# Shaping a nanobody against a DUF4253 protein

The surface this nanobody covers, on a DUF4253 domain-containing protein from Actinomycetes, combines helices, strands and connecting loops. It mixes exposed hydrophobic side chains with charges of both signs.

Target sequence: TPVGRWPCAAAARVARALVAHGTLRRPRVALVPAARSAGIPAAIGWTGTLASGAETEGYDSVLHSWEERFGTRVVALEPDVLHLSVPEPPRTAAQALPVAAEHYAFCPSVVRQGAGSLARYAREWLTGRSLWSFWWE

Starting nanobody: EVQLVESGGGLVQPGGSLRLSCVGSGRTFTYYSLGWYRQAPGQEPEFLARIAFFRRTDYADSVKGRFTISRDLAKSTVYLQMDYLKPEDTAVYYCNAYDFQDLTEAWGQGTQVTVSS

Co-folded model of the target and the binder:
């Protein structure tokens, strides 16, 4: 079946790559009772955003919006890290720029530390990118 | 596709230090996992260190505390600082990059490190 029809297959490929290349230490599989992937962090009481001062409730709404718009799936969580697979990313820098602003509001660290500006982040970290990762200091 | 070129290898006395560099060309290291491996003749390749694009580092127990991985994204360069070198550190050292966007892997050609008394 076509790759573009299944965010779950995209999520599985990203998860395998993260495990295989040592970015996850001793990863474990969790079964989480949640209606949508976007609800998984809240369902398990994940508090990774506290280091940045972000409110836990606010990130749930953002994750739901991205799931509906881009097909994102929560692939892996660590105490201060979140990885999302992105089967339908923005395809141009112009389309990515508003999304970069959303990333900045959600997790300022990735924009400041990754690219240093919204324009560069949109062009190099978001346009056509099938993995979005966030880390809070 | 990124192409990787290592440099900084050479001959060093036991207890000495050496800094390896690996320069990527063709693309910036945005969604890359960057790492270092080594292989001595007749031995299996050995993972040494890795730095994820989200900044977390990981080290093999054999080098933890002596080796430090770092990166400079502006220069598309990853480094391996090696301190307190021992004769058993003698090997060809390889730079590795994994692109999570394309799910592809790149390797450098390797640089020889020799620790000899």
């Amino acid at each position: 079946t076509p790759v573009g029809r299944w965010p779950c297959a995209a999520a599985a490929r990203v998860a395998r790559a993260l495990v295989a290349h040592g970015t996850l230490r001793r990863p474990r599989v969790a079964l989480v009772p949640a209606a949508r992937s976007a609800g998984i962090p809240a369902a398990i009481g994940w508090t990774g955003t506290l280091a940045s001062g972000a409110e836990t409730e606010g990130y749930d709404s953002v994750l739901h919006s991205w799931e509906e718009r881009f097909g994102t799936r929560v692939v892996a969580l660590e105490p201060d890290v979140l990885h999302l697979s992105v089967p339908e990313p923005p395809r141009t820098a112009a389309q990515a720029l508003p999304v970069a602003a959303e990333h900045y509001a959600f997790c300022p660290s990735v924009v400041r530390q990754g690219a240093g500006s919204l324009a560069r982040y949109a062009r190099e970290w978001l346009t056509g990118r099938s993995l979005w990762s966030f880390w809070w200091e | 596709e990124v192409q990787l070129v290592e440099s900084g290898g050479g001959l060093v006395q036991p207890g000495g230090s050496l800094r390896l560099s690996c320069v990527g060309s063709g693309r910036t290291f945005t969604y890359y996992s960057l790492g270092w491996y080594r292989q001595a003749p007749g031995q299996e390749p050995e993972f040494l260190a890795r730095i994820a694009f989200f900044r977390r580092t990981d080290y093999a127990d054999s080098v933890k505390g002596r080796f430090t991985i770092s990166r400079d994204l502006a220069k598309s360069t990853v480094y391996l600082q090696m301190d307190y070198l021992k004769p058993e550190d003698t090997a060809v050292y390889y730079c590795n990059a994994y692109d999570f966007q394309d799910l592809t892997e790149a390797w450098g050609q390797g640089t020889q490190v020799t620790v000899s008394s």

Numbering runs sequentially along each chain, not by an antibody scheme. All structures and binding outcomes here are computer predictions, not measurements. Each round mutates the baseline, the best design so far, and is compared with it.

## 1. Y31W

Q: What does Y31W do in CDR1?

A: Predicted binding is about the same, so the mutation is not kept. Tyrosine hydrogen-bonds to the target backbone at W125 and L131 and packs against W125, R129 and L131. Tryptophan gives up those bonds but lies against E124, W125 and R129, so its broader ring may compensate.

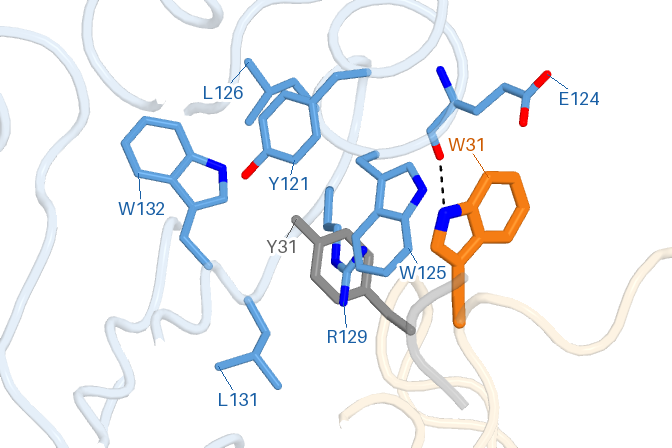
Y31W near target W125, R129 and L131, with the old side chain gray, the new one orange and target residues blue. These views use one predicted model apiece and draw its polar contacts as dashes; a bond that most other predictions lack is treated as absent in the text.

## 2. R56M

Q: How does R56M fare in CDR2?

A: The modelled interface holds level, and arginine stays. It forms a salt bridge with target E78 and a hydrogen bond to the T23 backbone, but sits near the like charge of R25. Methionine packs against T23 and V81 instead, plausibly an even trade.

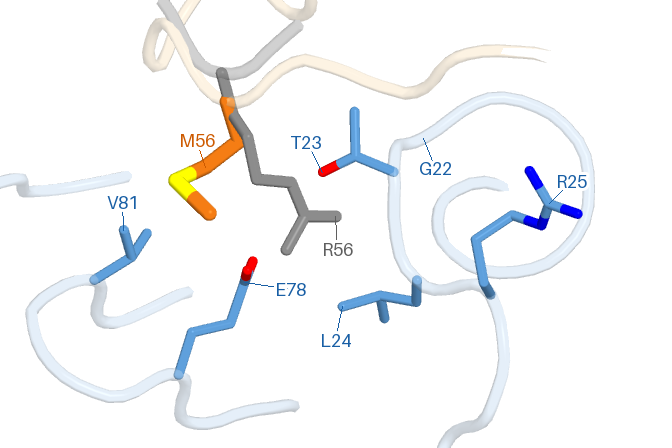
R56M near target T23, R25, E78 and V81.

## 3. T30L

Q: What comes of T30L in CDR1?

A: There is no real change in predicted binding, and the baseline stands. Threonine touches target E124 and W125, leucine only W125. The extra hydrophobic bulk brings no evident benefit.

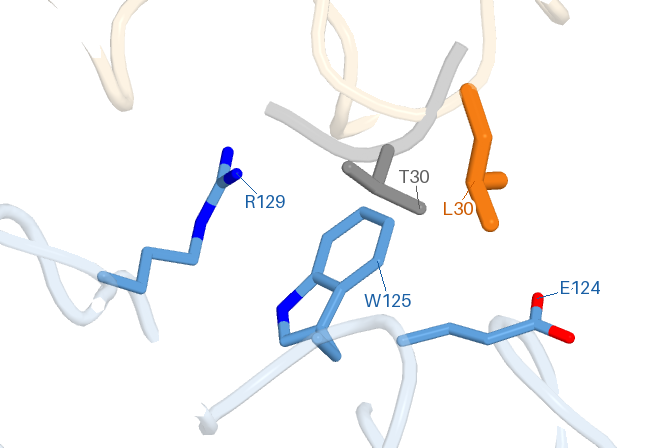
T30L near target E124, W125 and R129.

## 4. F100L

Q: What happens with F100L in CDR3?

A: Predicted binding holds steady, and F100 remains. Its ring rests on target A17, L18, H21 and L131, whereas leucine only grazes this patch. Binder Q101 also loses its hydrogen bonds to the target backbone. The contacts do not explain why this costs so little.

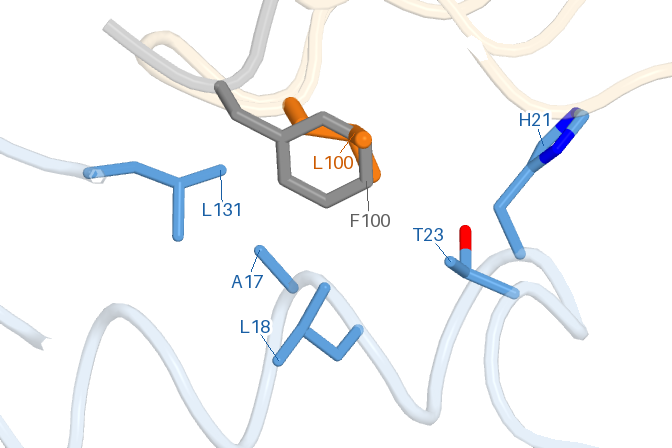
F100L near target A17, L18, H21 and L131.

## 5. S33T

Q: Does S33T in CDR1 make a difference?

A: The modelled interface is essentially unchanged, so serine stays. It brushes target H21 and T23, while threonine's added methyl group allows packing on T23, apparently too small a gain to matter.

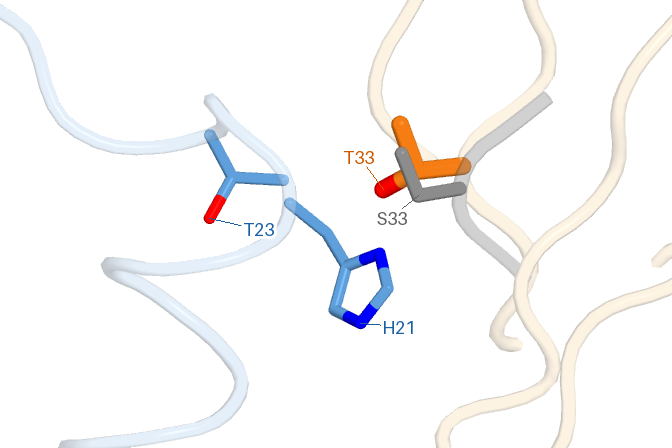
S33T near target H21 and T23.

## 6. F53N

Q: What is the effect of F53N in CDR2?

A: Predicted binding is comparable, and the mutation is dropped. Phenylalanine lies against target L131 and S133, while the smaller, polar asparagine hardly reaches S133 and W135. The phenyl ring seems dispensable in this design.

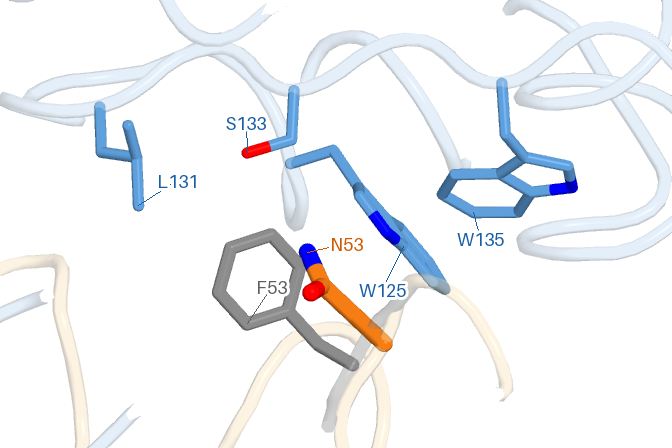
F53N near target L131, S133 and W135.

## 7. Y98K

Q: How does CDR3 respond to Y98K?

A: The modelled interface neither improves nor deteriorates, and Y98 is retained. Tyrosine covers target A17 and H21. Lysine loses A17 but packs on H21, with a backbone hydrogen bond to that residue. Its long chain may partly stand in for the ring.

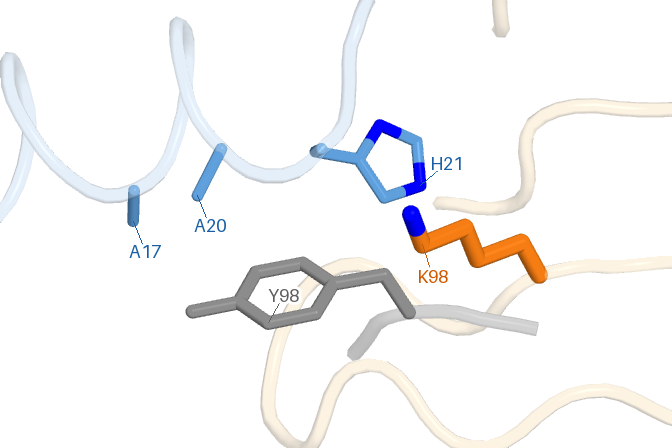
Y98K near target A17, A20 and H21.

## 8. T30S

Q: What about T30S in CDR1?

A: Predicted binding stays level, leaving the baseline as it is. Serine keeps threonine's contact with target W125 and swaps packing on E124 for hydrogen bonds to its backbone and to R129. Exposed bonds like these compete with water, which may limit their value.

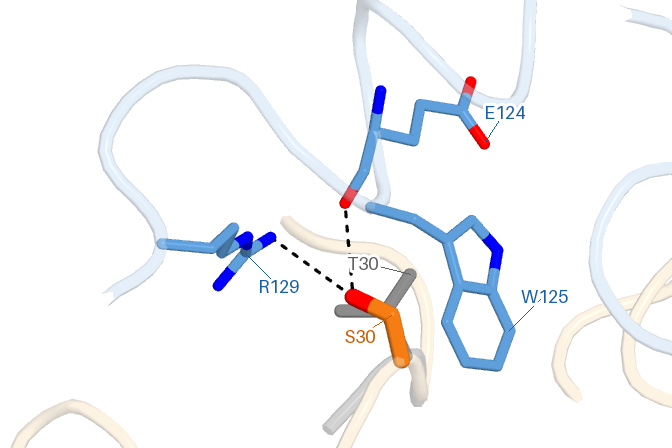
T30S near target E124, W125 and R129.

## 9. R50L

Q: Where does R50L in CDR2 lead?

A: Predicted binding is much as before, and arginine remains. It skims the target's H21 to T23 stretch, while leucine settles against G22. That modest hydrophobic contact appears to add little.

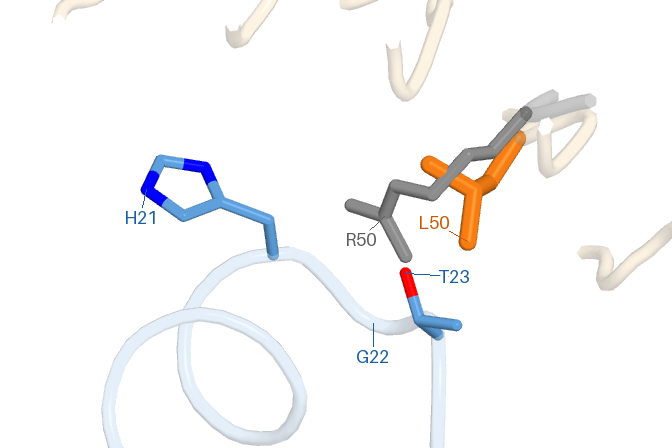
R50L near target H21, G22 and T23.

## 10. R27L

Q: What does R27L change in CDR1?

A: The modelled interface is on a par with the baseline, which stands. Arginine sits near the like-charged target R129, and leucine makes no lasting contact. Any repulsion relieved is probably minor.

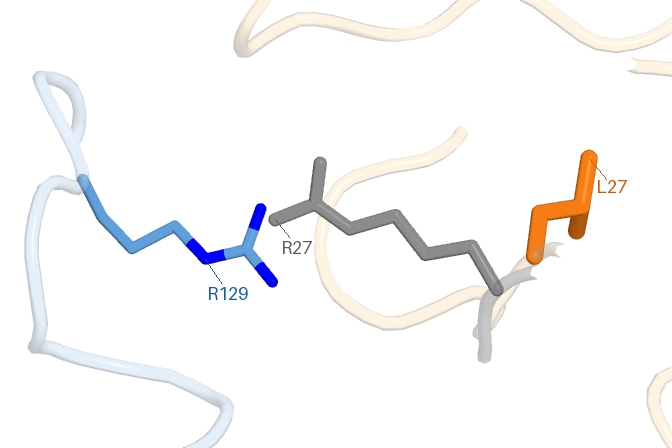
R27L near target R129.

## 11. Y31T and F53H

Q: What happens when Y31T in CDR1 joins F53H in CDR2?

A: Predicted binding is stronger, and both mutations enter the baseline. T31 keeps tyrosine's contact with target L131, loses its backbone bonds and W125 packing, and hydrogen-bonds to R129. H53 exchanges phenylalanine's packing for a hydrogen bond to target S133.

Nearby, binder D99 gains a salt bridge with target R129, and binder T28 packs on target W125. Smaller, polar side chains may let the loops settle differently, but neither mutation can be credited alone.

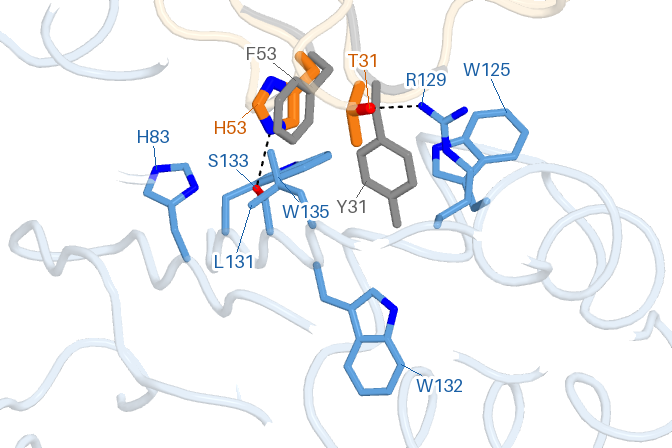
Y31T and F53H near target W125, R129, L131 and S133.

## 12. T31I

Q: How does T31I compare in CDR1?

A: Predicted binding is little changed, so T31 stays. Isoleucine replaces threonine's hydrogen bond to target R129 and contact with L131 by packing on W125 and R129. This suggests the hydroxyl is not essential.

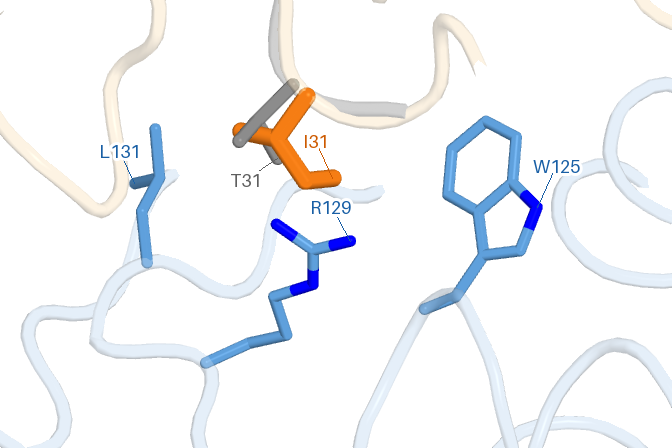
T31I near target W125, R129 and L131.

## 13. T28H

Q: What follows from T28H in CDR1?

A: The modelled interface improves, and H28 is carried forward. Threonine hydrogen-bonds to target E124 and touches W125. Histidine bonds to the E124 backbone and packs against E124 and R129. Binder T30 meanwhile trades its hydrogen bond to target R129 for bonds to E124 and W125. A polar ring may suit this charged edge by offering both a flat face and hydrogen bonding.

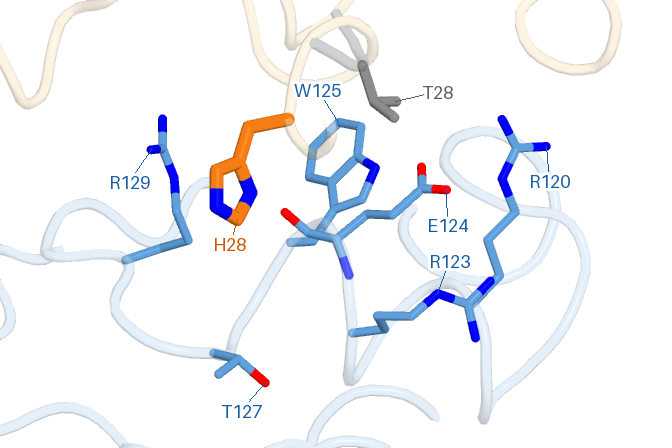
T28H near target E124, W125 and R129.

## 14. R55G

Q: What does R55G do in CDR2?

A: Predicted binding grows stronger, and G55 joins the baseline. Arginine hydrogen-bonds to target Q113, packs on Q113 and W135, and forms a salt bridge with E137. Glycine merely grazes W135.

Those losses do not explain the gain. Glycine's flexibility may help the loop seat itself, since binder R50 and H53 gain packing on target G22 and L131, respectively. Binder H28 loses its backbone bond and R129 contact, however.

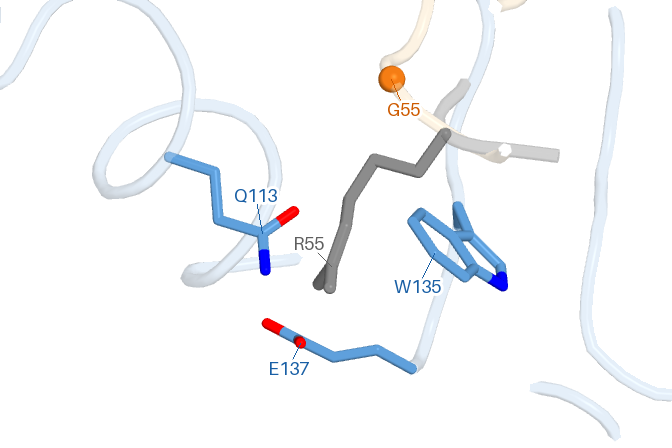
R55G near target Q113, W135 and E137.

## 15. H53L and D58E

Q: How do H53L and D58E fare together in CDR2?

A: Predicted binding is far weaker, and neither is kept. Histidine packs on target L131 and S133 and hydrogen-bonds to S133, while leucine makes only glancing contact. Aspartate forms a salt bridge with target R25, which the longer glutamate loses despite its matching charge. Binder F54 also loses its contact with target T23. Either mutation, or their combination, could be responsible.

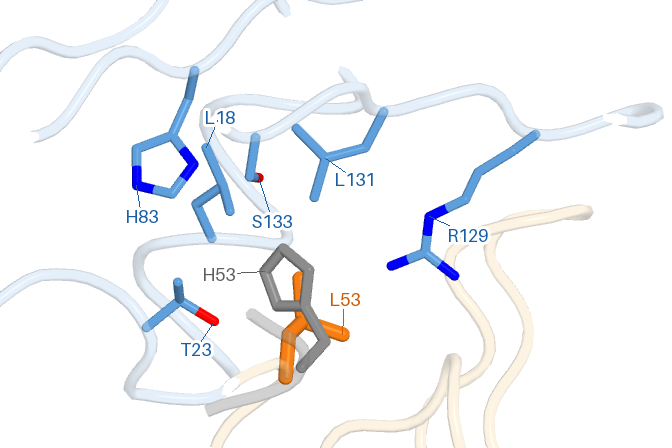
H53L near target T23, R129, L131 and S133.

## 16. Y98I

Q: What is the result of Y98I in CDR3?

A: The modelled interface deteriorates sharply, so tyrosine stays. It spans target A17 and H21, while isoleucine retains only H21. Binder R50 also loses its hydrogen bond to the target's G22 backbone.

Losing A17 is an incomplete explanation, because lysine lost it too without penalty. Isoleucine's short, branched shape may fit poorly, though lysine was tried on an earlier baseline.

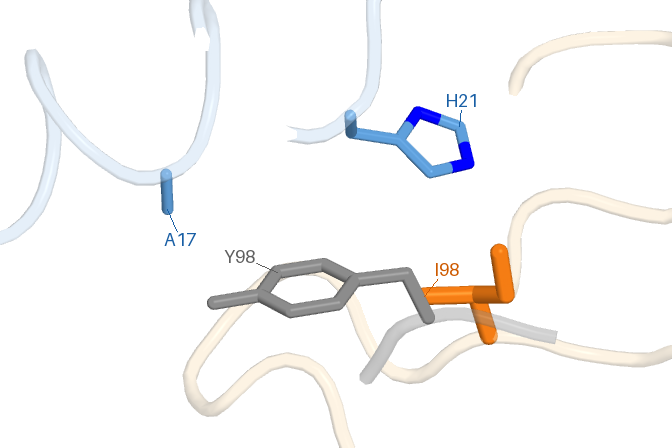
Y98I near target A17 and H21.

## What this target wants

The best design comes from round 14 and carries T28H, Y31T, F53H and R55G. Its modelled interface is confident, and its predicted binding is far stronger than at the start.

Final nanobody: EVQLVESGGGLVQPGGSLRLSCVGSGRHFTTYSLGWYRQAPGQEPEFLARIAHFGRTDYADSVKGRFTISRDLAKSTVYLQMDYLKPEDTAVYYCNAYDFQDLTEAWGQGTQVTVSS

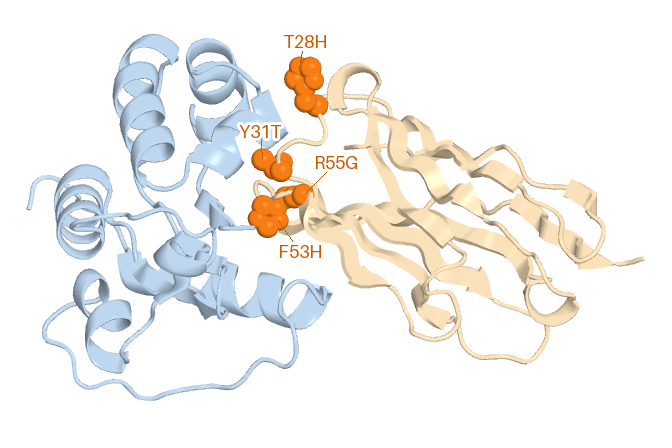
The final complex, with the target pale blue, the binder pale orange and side chains that differ from the start as orange spheres.

The predictions favor a polar ring at binder position 28, beside target E124, and glycine at 55. They also favor T31 and H53 as a pair, facing target R129 and the L131/S133 strand, though isoleucine serves about equally at 31.

Much of the modelled packing comes from aromatic binder residues: Y98 on target A17 and H21, F100 on A17, L18 and L131, and F54 on T23, V81, H83, S133 and W135. F54 was never varied, and leucine was tolerated at 100. Around them, binder R56 and D58 pair with target E78 and R25, respectively, and binder Q101 hydrogen-bonds to the target's G128 to S130 loop.

The predictions argue against isoleucine at 98 and against combining H53L with D58E. Simply adding hydrophobic character at binder positions 27, 30, 50 or 56 brings no predicted gain.